A lysine near the end of a helix stands out as the one charged side chain in an otherwise polar and hydrophobic site. The target is a bacterial nucleoid-associated protein of the YbaB/EbfC family, and the binder is a nanobody. All structures and binding effects here are computed predictions, and none is measured.

Target sequence: MGIFDKIKDINEMRKQAKQIEMTLATVSVSGSSSGSKIKITMDGNQKIQSVEVSPDIAGDKAEIARHIRSALEDLFKQHKKILQSKFGGMMQ

Starting nanobody: QVQLQESGGGLVQAGGSLRLSCAVSGITVSEAFMYWYRQAPGKQRELVAIILNNGDEHYADSAKGRFTISRDNTKNTVYLQMDNLKPEDTAVYYCNALRRRRAYWGQGTQVTVSS

Co-folded model of the target and the binder:
């Protein structure tokens, strides 16, 4: 009975994990660079949904790279906040 | 301890409406993710709607525009308003809660939509 019970427990954990993944897919998170030159949107599972580039973005390759980095840093900051605020009760 | 009890199912003609209720005890609905699922005979259980702890709502494609999930925190109850029902909506509807990494299920309520 022990090994069949362990198999059932693993299957239930897998079903719950899939439900959490599905729920995270419904959450949208965005991060923006300074001046909103680049905006990146992903779901709660960190799957990128869109990248918006302002039509007035300018600068050399290094400046554009800084906008991308800034947008990504903001994006992951916002993702952390949403996990804490929306999923905190589930983690207690 | 935690109990979810669905009600409001029944027989309805196509084009009609039903409102399902899920009375919850043992957990607070505003502190959980609340789901409606349905399962038609011979099919896998499928998601219908989600209401997150912050009130955000999400719907499966088959439900968009016709179904509305809501909750009443004072009654600790979650609802599914189903409008413009179709025979394809015939299924057992289940209320489900996810809180603190635990899932809780009701026993389901039958919805039958006749043509």

Numbering runs sequentially along each chain rather than by an antibody scheme. The site includes the target's helical stretch from Q16 to T26 and its C-terminal region, home to that lysine, K86. Each trial mutates the parent, the best design so far, and is compared with it.

## Trial 1: R99H

What does R99H do in the binder's CDR3?

Prediction: Binding is essentially unchanged. Arginine and histidine both only graze target M90, so the long, charged side chain appears dispensable. The parent stays.

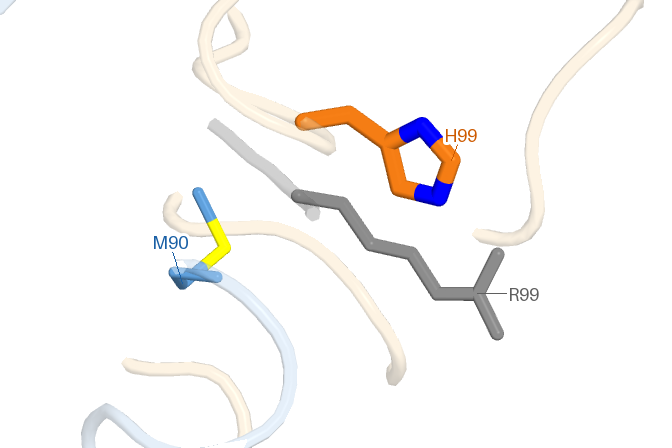
R99H beside target M90, with the old side chain gray, the new one orange and target residues blue. Throughout, dashed lines are the polar contacts of just the one model drawn; the description keeps to bonds found in a majority of the models.

## Trial 2: Y35V

Can CDR1 trade a tyrosine for a valine, Y35V?

Prediction: The effect is strongly negative. Binder Y35 rests against target Q19 and M22 and hydrogen-bonds to T23. The variant cannot be placed reliably, but valine has neither the reach nor the hydroxyl for that role.

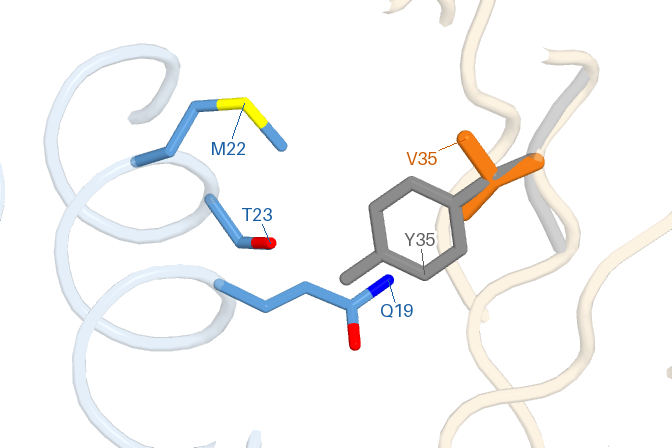
Y35V laid onto the parent's pose, with target Q19, M22 and T23.

## Trial 3: R100K

How does R100K, an exchange of positive side chains in CDR3, fare?

Prediction: The two designs are about level. Binder R100 skims target G89, M90 and Q92, while lysine gives a hydrogen bond between its backbone and that of M90. This extra bond brings no evident benefit, and arginine stays.

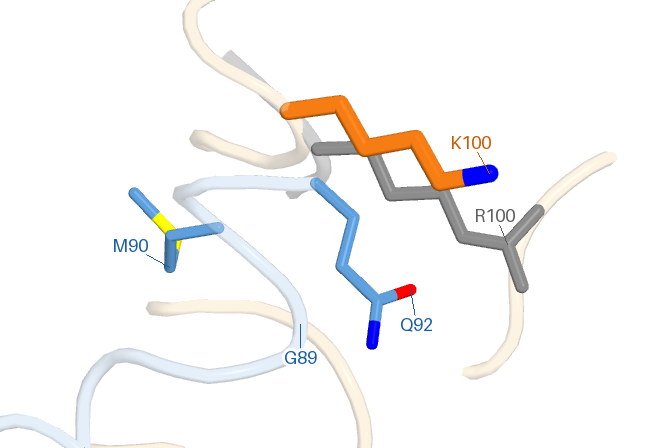
R100K with target G89, M90 and Q92.

## Trial 4: R99L

What if CDR3 takes a hydrophobic residue, R99L?

Prediction: The calculation has no real preference. Leucine brushes target M90 just as arginine does, suggesting that this position is too peripheral for its chemistry to matter much. The parent is retained.

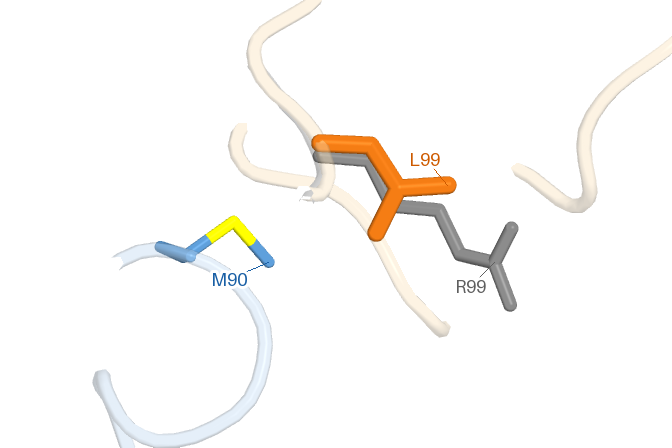
R99L next to target M90.

## Trial 5: F33Y

What follows from adding a hydroxyl in CDR1 with F33Y?

Prediction: Binding is reduced. Binder F33 nestles among target T23, K86, F87 and M90. The variant's pose is uncertain, but a hydroxyl may be hard to accommodate in this largely nonpolar space.

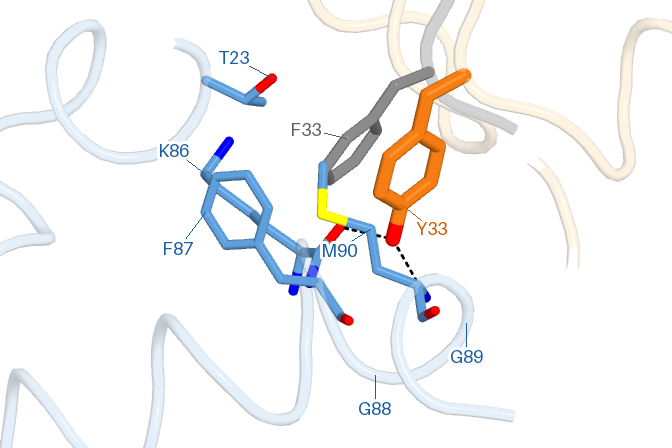
F33Y with target T23, K86, F87, G88, G89 and M90.

## Trial 6: F33I, D56Q, H58Q

How does F33I in CDR1 combine with D56Q and H58Q in CDR2?

Prediction: The variant is inferior by the score. Besides the F33 ring, it gives up the binder's D56, which forms a salt bridge with target K86, and H58, which contacts target T26. With three mutations and no dependable pose, the blame cannot be assigned.

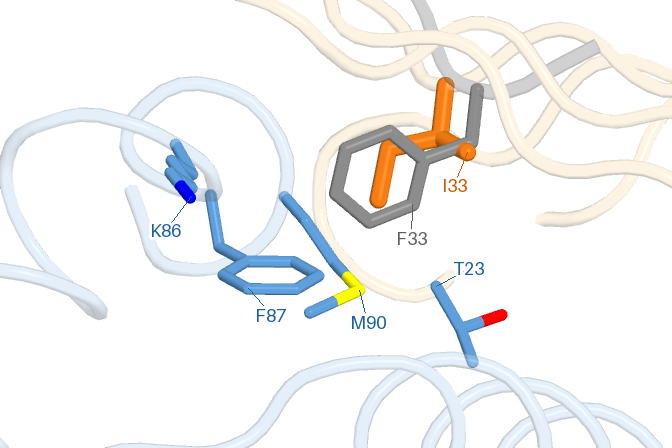
F33I with target T23, K86, F87 and M90.

## Trial 7: N96T

Can threonine stand in for asparagine at the base of CDR3, N96T?

Prediction: The mutation is disfavored by the calculation. Binder N96 hydrogen-bonds to target Q19, as does framework Y37. The new arrangement is unresolved, but threonine's shorter polar reach may fall short of the glutamine.

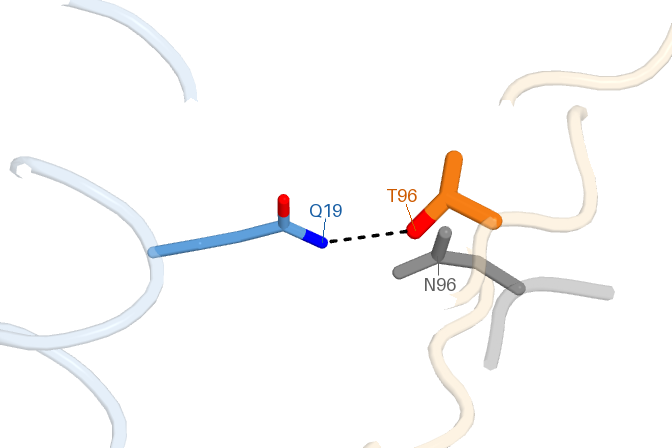
N96T with target Q19.

## Trial 8: Y35G, D56P, L98I

What happens with one mutation in each CDR, Y35G, D56P and L98I?

Prediction: The variant is far less likely to bind, by the model, and has no trustworthy pose. Glycine removes the tyrosine that meets the target helix, proline cannot form a salt bridge with target K86, and isoleucine reshapes a side chain lying against target Q19 and M90. Given trial 2, losing Y35 could be enough, though the others may contribute.

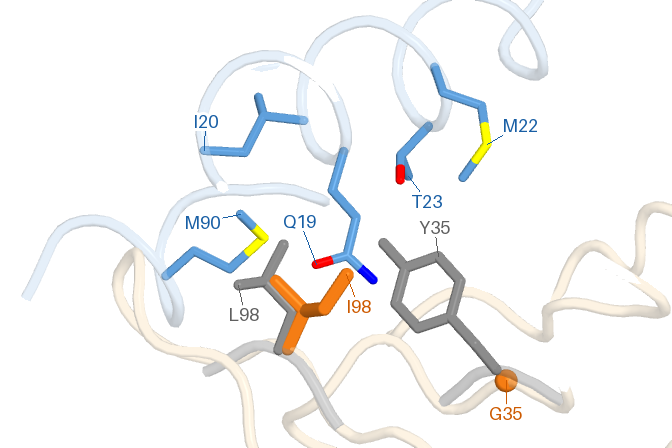
L98I and Y35G laid onto the parent's pose, with target Q19, I20, M22, T23 and M90.

## Trial 9: H58Q

What does the CDR2 mutation H58Q do alone?

Prediction: The effect is negative. Binder H58 leans on target T26 and hydrogen-bonds to its backbone. Glutamine can also form hydrogen bonds, so the missing ring may be the problem, although the variant's placement is uncertain. This mutation could account for the decline in trial 6.

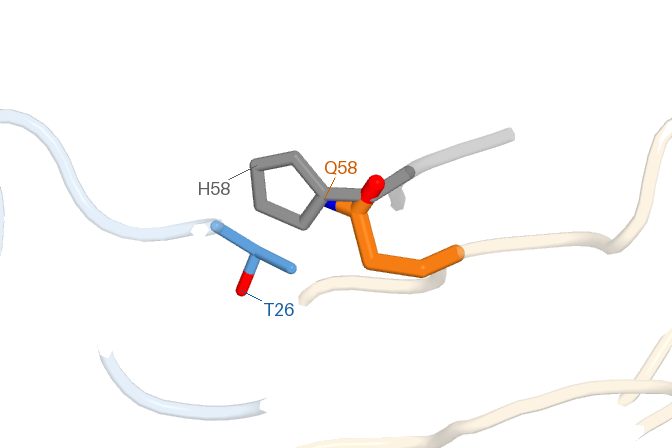
H58Q with target T26.

## Trial 10: F33M, R100V, A103H

How does F33M in CDR1 fare alongside R100V and A103H in CDR3?

Prediction: Binding is greatly reduced, and no reliable complex emerges. Binder F33 is well engaged in the parent, whereas R100 skirts the target's tail and A103 only just reaches target Q16 and Q19. Flexible methionine may fit poorly, or histidine may crowd the helix; the trial cannot separate these possibilities.

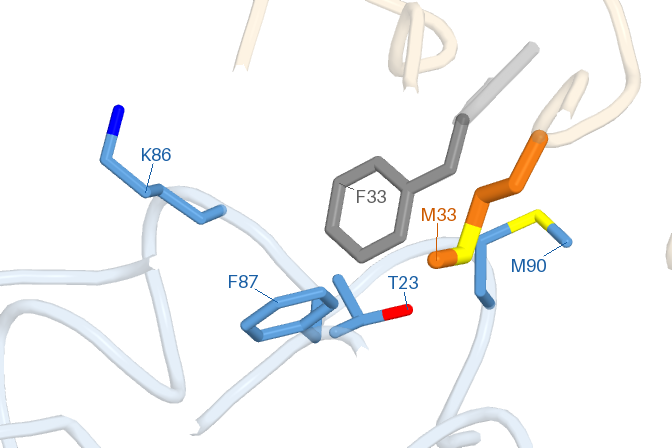
F33M with target T23, K86, F87 and M90.

## Trial 11: L52G

What comes of removing a CDR2 side chain with L52G?

Prediction: The variant is inferior by the score. Binder L52 makes only glancing contact with target T23 and V27, which hardly explains the loss. With no firm pose to inspect, one possibility is that glycine leaves a gap or loosens the loop.

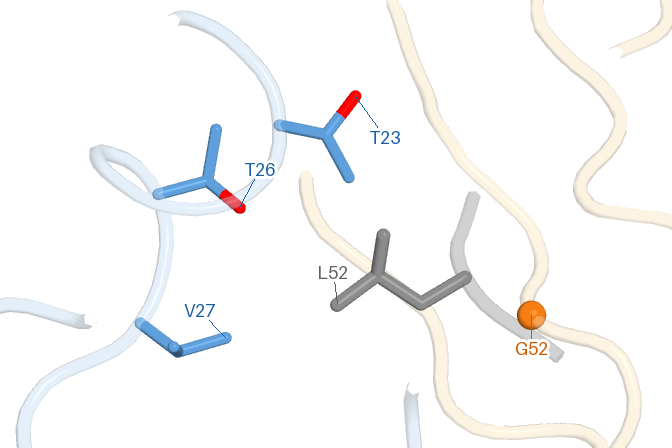
L52G with target T23, T26 and V27.

## Trial 12: N54D

What does a negative charge in CDR2, N54D, bring?

Prediction: Binding is improved. Binder N54 simply rests against target K86, while the similarly shaped aspartate forms a salt bridge with it. A second acidic partner, alongside binder D56, plausibly suits the lysine. N54D is carried into the new parent.

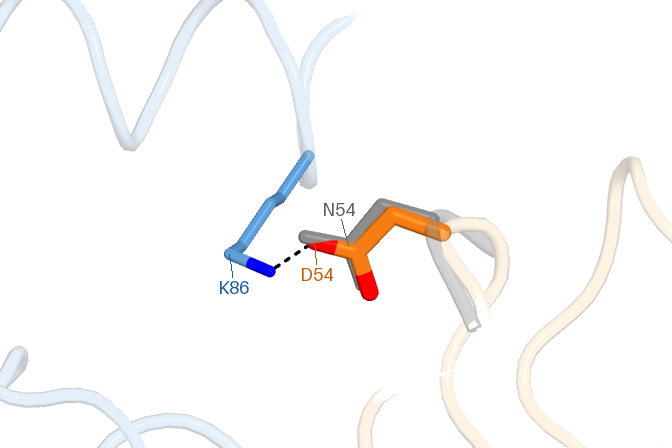
N54D with target K86.

## Trial 13: F33I, L52F, N53I

What results from F33I in CDR1 together with L52F and N53I in CDR2?

Prediction: The effect is strongly positive. Binder L52 has only marginal contacts, but F52 packs against target T23, V27, K86 and F87. The smaller I33 keeps only F87 among its predecessor's partners, so the aromatic ring in effect moves from CDR1 to CDR2. Binder N53 hydrogen-bonds to the backbone of target K86; I53 makes a backbone-to-backbone bond there and adds packing against K86 and F87.

Elsewhere, binder D54 gains hydrogen bonds to target S85, one of them between backbones. Binder Y35 shifts its packing from target M22 to T23, and binder R101 loses its backbone bond to target M90. A tighter hydrophobic cluster around F87 probably explains the gain, though no single mutation can claim it. All three join the parent.

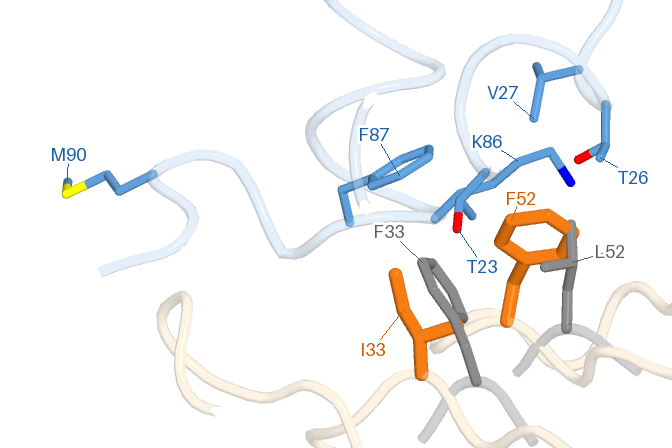
F33I and L52F with target T23, T26, V27, K86, F87 and M90.

## Trial 14: I50R, I53L, R101N

How does the parent respond to I50R and I53L in CDR2, plus R101N in CDR3?

Prediction: The set is heavily disfavored by the calculation, and its pose is undetermined. Binder I50 lies near target T23 and T26, where a long, charged arginine may not fit. Leucine could disturb the fit of I53 against target K86 and F87, while R101 has only faint contacts to lose. The cause is not isolated.

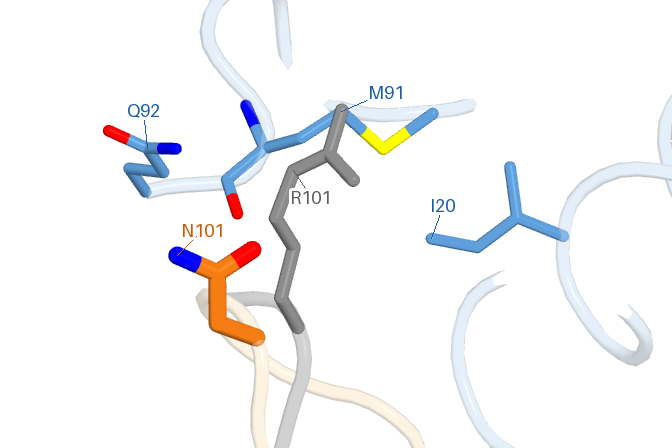
R101N laid onto the parent's pose, with target I20, M91 and Q92.

## Trial 15: H58Y

What about a different ring in CDR2, H58Y?

Prediction: Binding is about the same. In this parent, histidine packs against target T26 without the earlier hydrogen bond, and tyrosine does likewise; binder framework L47 also gains contact with target M22. Together with trial 9, this suggests that either ring serves. Histidine stays.

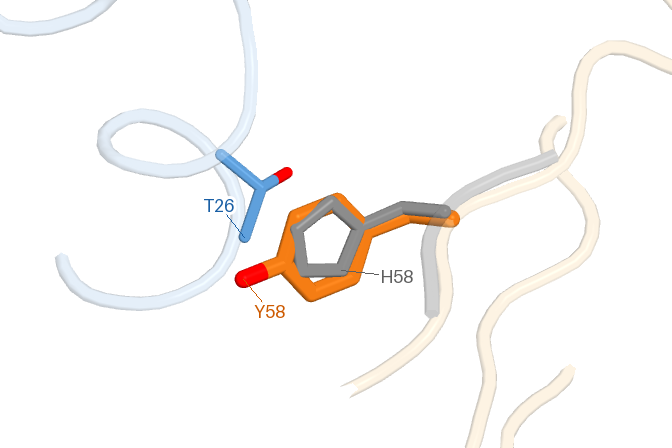
H58Y with target T26.

## Trial 16: F52L, I53V, R101L

Where do F52L and I53V in CDR2 lead when joined by R101L in CDR3?

Prediction: The variant is less likely to bind, by the model. Of the ring's partners, binder L52 keeps only target K86, losing T23, V27 and F87. Binder V53 preserves the isoleucine's contacts and adds target G88, but binder D54 loses a hydrogen bond to target S85.

Binder L101 goes from faint contacts to packing on target M90 and a backbone hydrogen bond with Q16. Binder I33 also picks up target T23, and binder L47 and I50 reach target M22. These scattered gains apparently cannot offset the losses in CDR2.

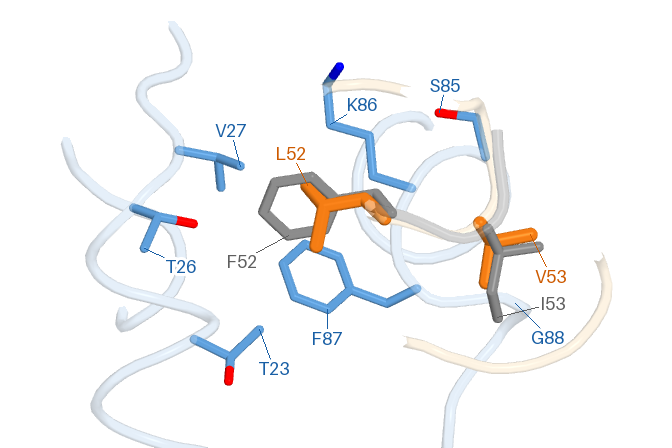
I53V and F52L with target T23, T26, V27, S85, K86, F87 and G88.

## Trial 17: F52A, D54E, A103K

What is the effect of F52A and D54E in CDR2 with A103K in CDR3?

Prediction: The variant is far inferior by the score and lacks a credible pose. Alanine cannot fill the space of binder F52, and glutamate keeps the charge of D54 but may overshoot target S85 and K86. Lysine adds bulk near target Q16 and Q19. Any of these could contribute.

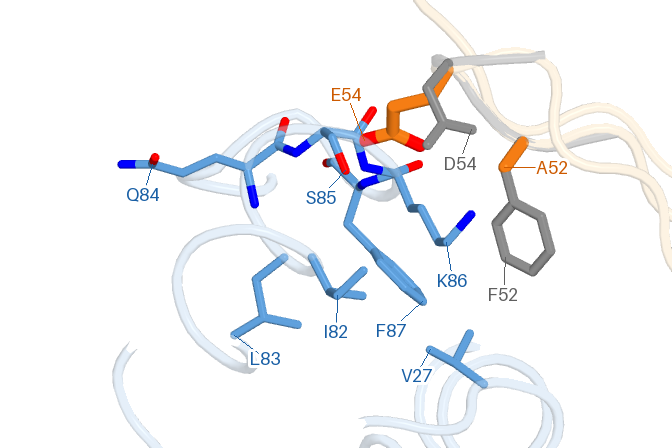
F52A and D54E laid onto the parent's pose, with target V27 and I82 through F87.

## Trial 18: R101L

What does R101L in CDR3 do by itself?

Prediction: The effect is neutral. Arginine grazes target Q16, I20, M91 and Q92, while leucine settles against target M90, and binder L47 gains target M22. The decline in trial 16 therefore probably comes from its CDR2 mutations. Arginine stays.

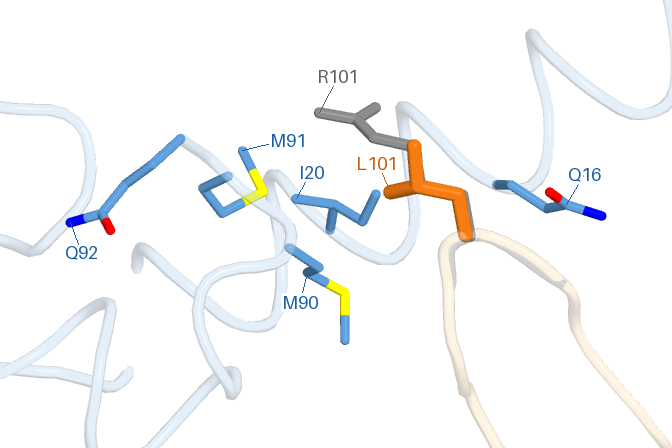
R101L with target Q16, I20, M90, M91 and Q92.

## What the target wants

The best design comes from trial 13 and carries F33I, L52F, N53I and N54D. The calculation favors it strongly over the start and models its interface with confidence.

Final nanobody: QVQLQESGGGLVQAGGSLRLSCAVSGITVSEAIMYWYRQAPGKQRELVAIIFIDGDEHYADSAKGRFTISRDNTKNTVYLQMDNLKPEDTAVYYCNALRRRRAYWGQGTQVTVSS

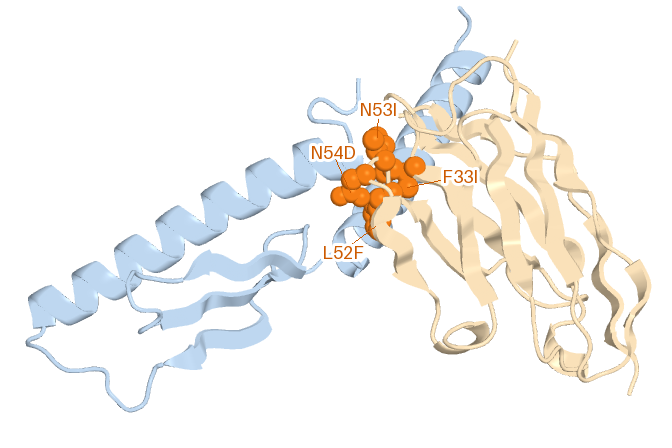
The whole final complex, with the target pale blue, the binder pale orange and side chains that differ from the start as orange spheres.

The predictions favor a hydrophobic cluster around target F87: an aromatic ring at binder position 52, supported by isoleucines at 33 and 53, a combination supported only as a set. They also favor aspartates at binder 54 and 56 facing target K86, with D54 bonding to S85 as well. Along the target's other helix, they favor binder Y35 against Q19 and T23, the amide of N96 bonding to Q19, and a ring at 58 against T26. Binder Y37 and L98 also meet Q19, though neither is tested alone.

The calculations argue against shrinking binder 35 or 52, and against threonine at 96 or glutamine at 58. Single mutations at binder 99 to 101, near the target's tail, change predicted binding little, even when they add a contact.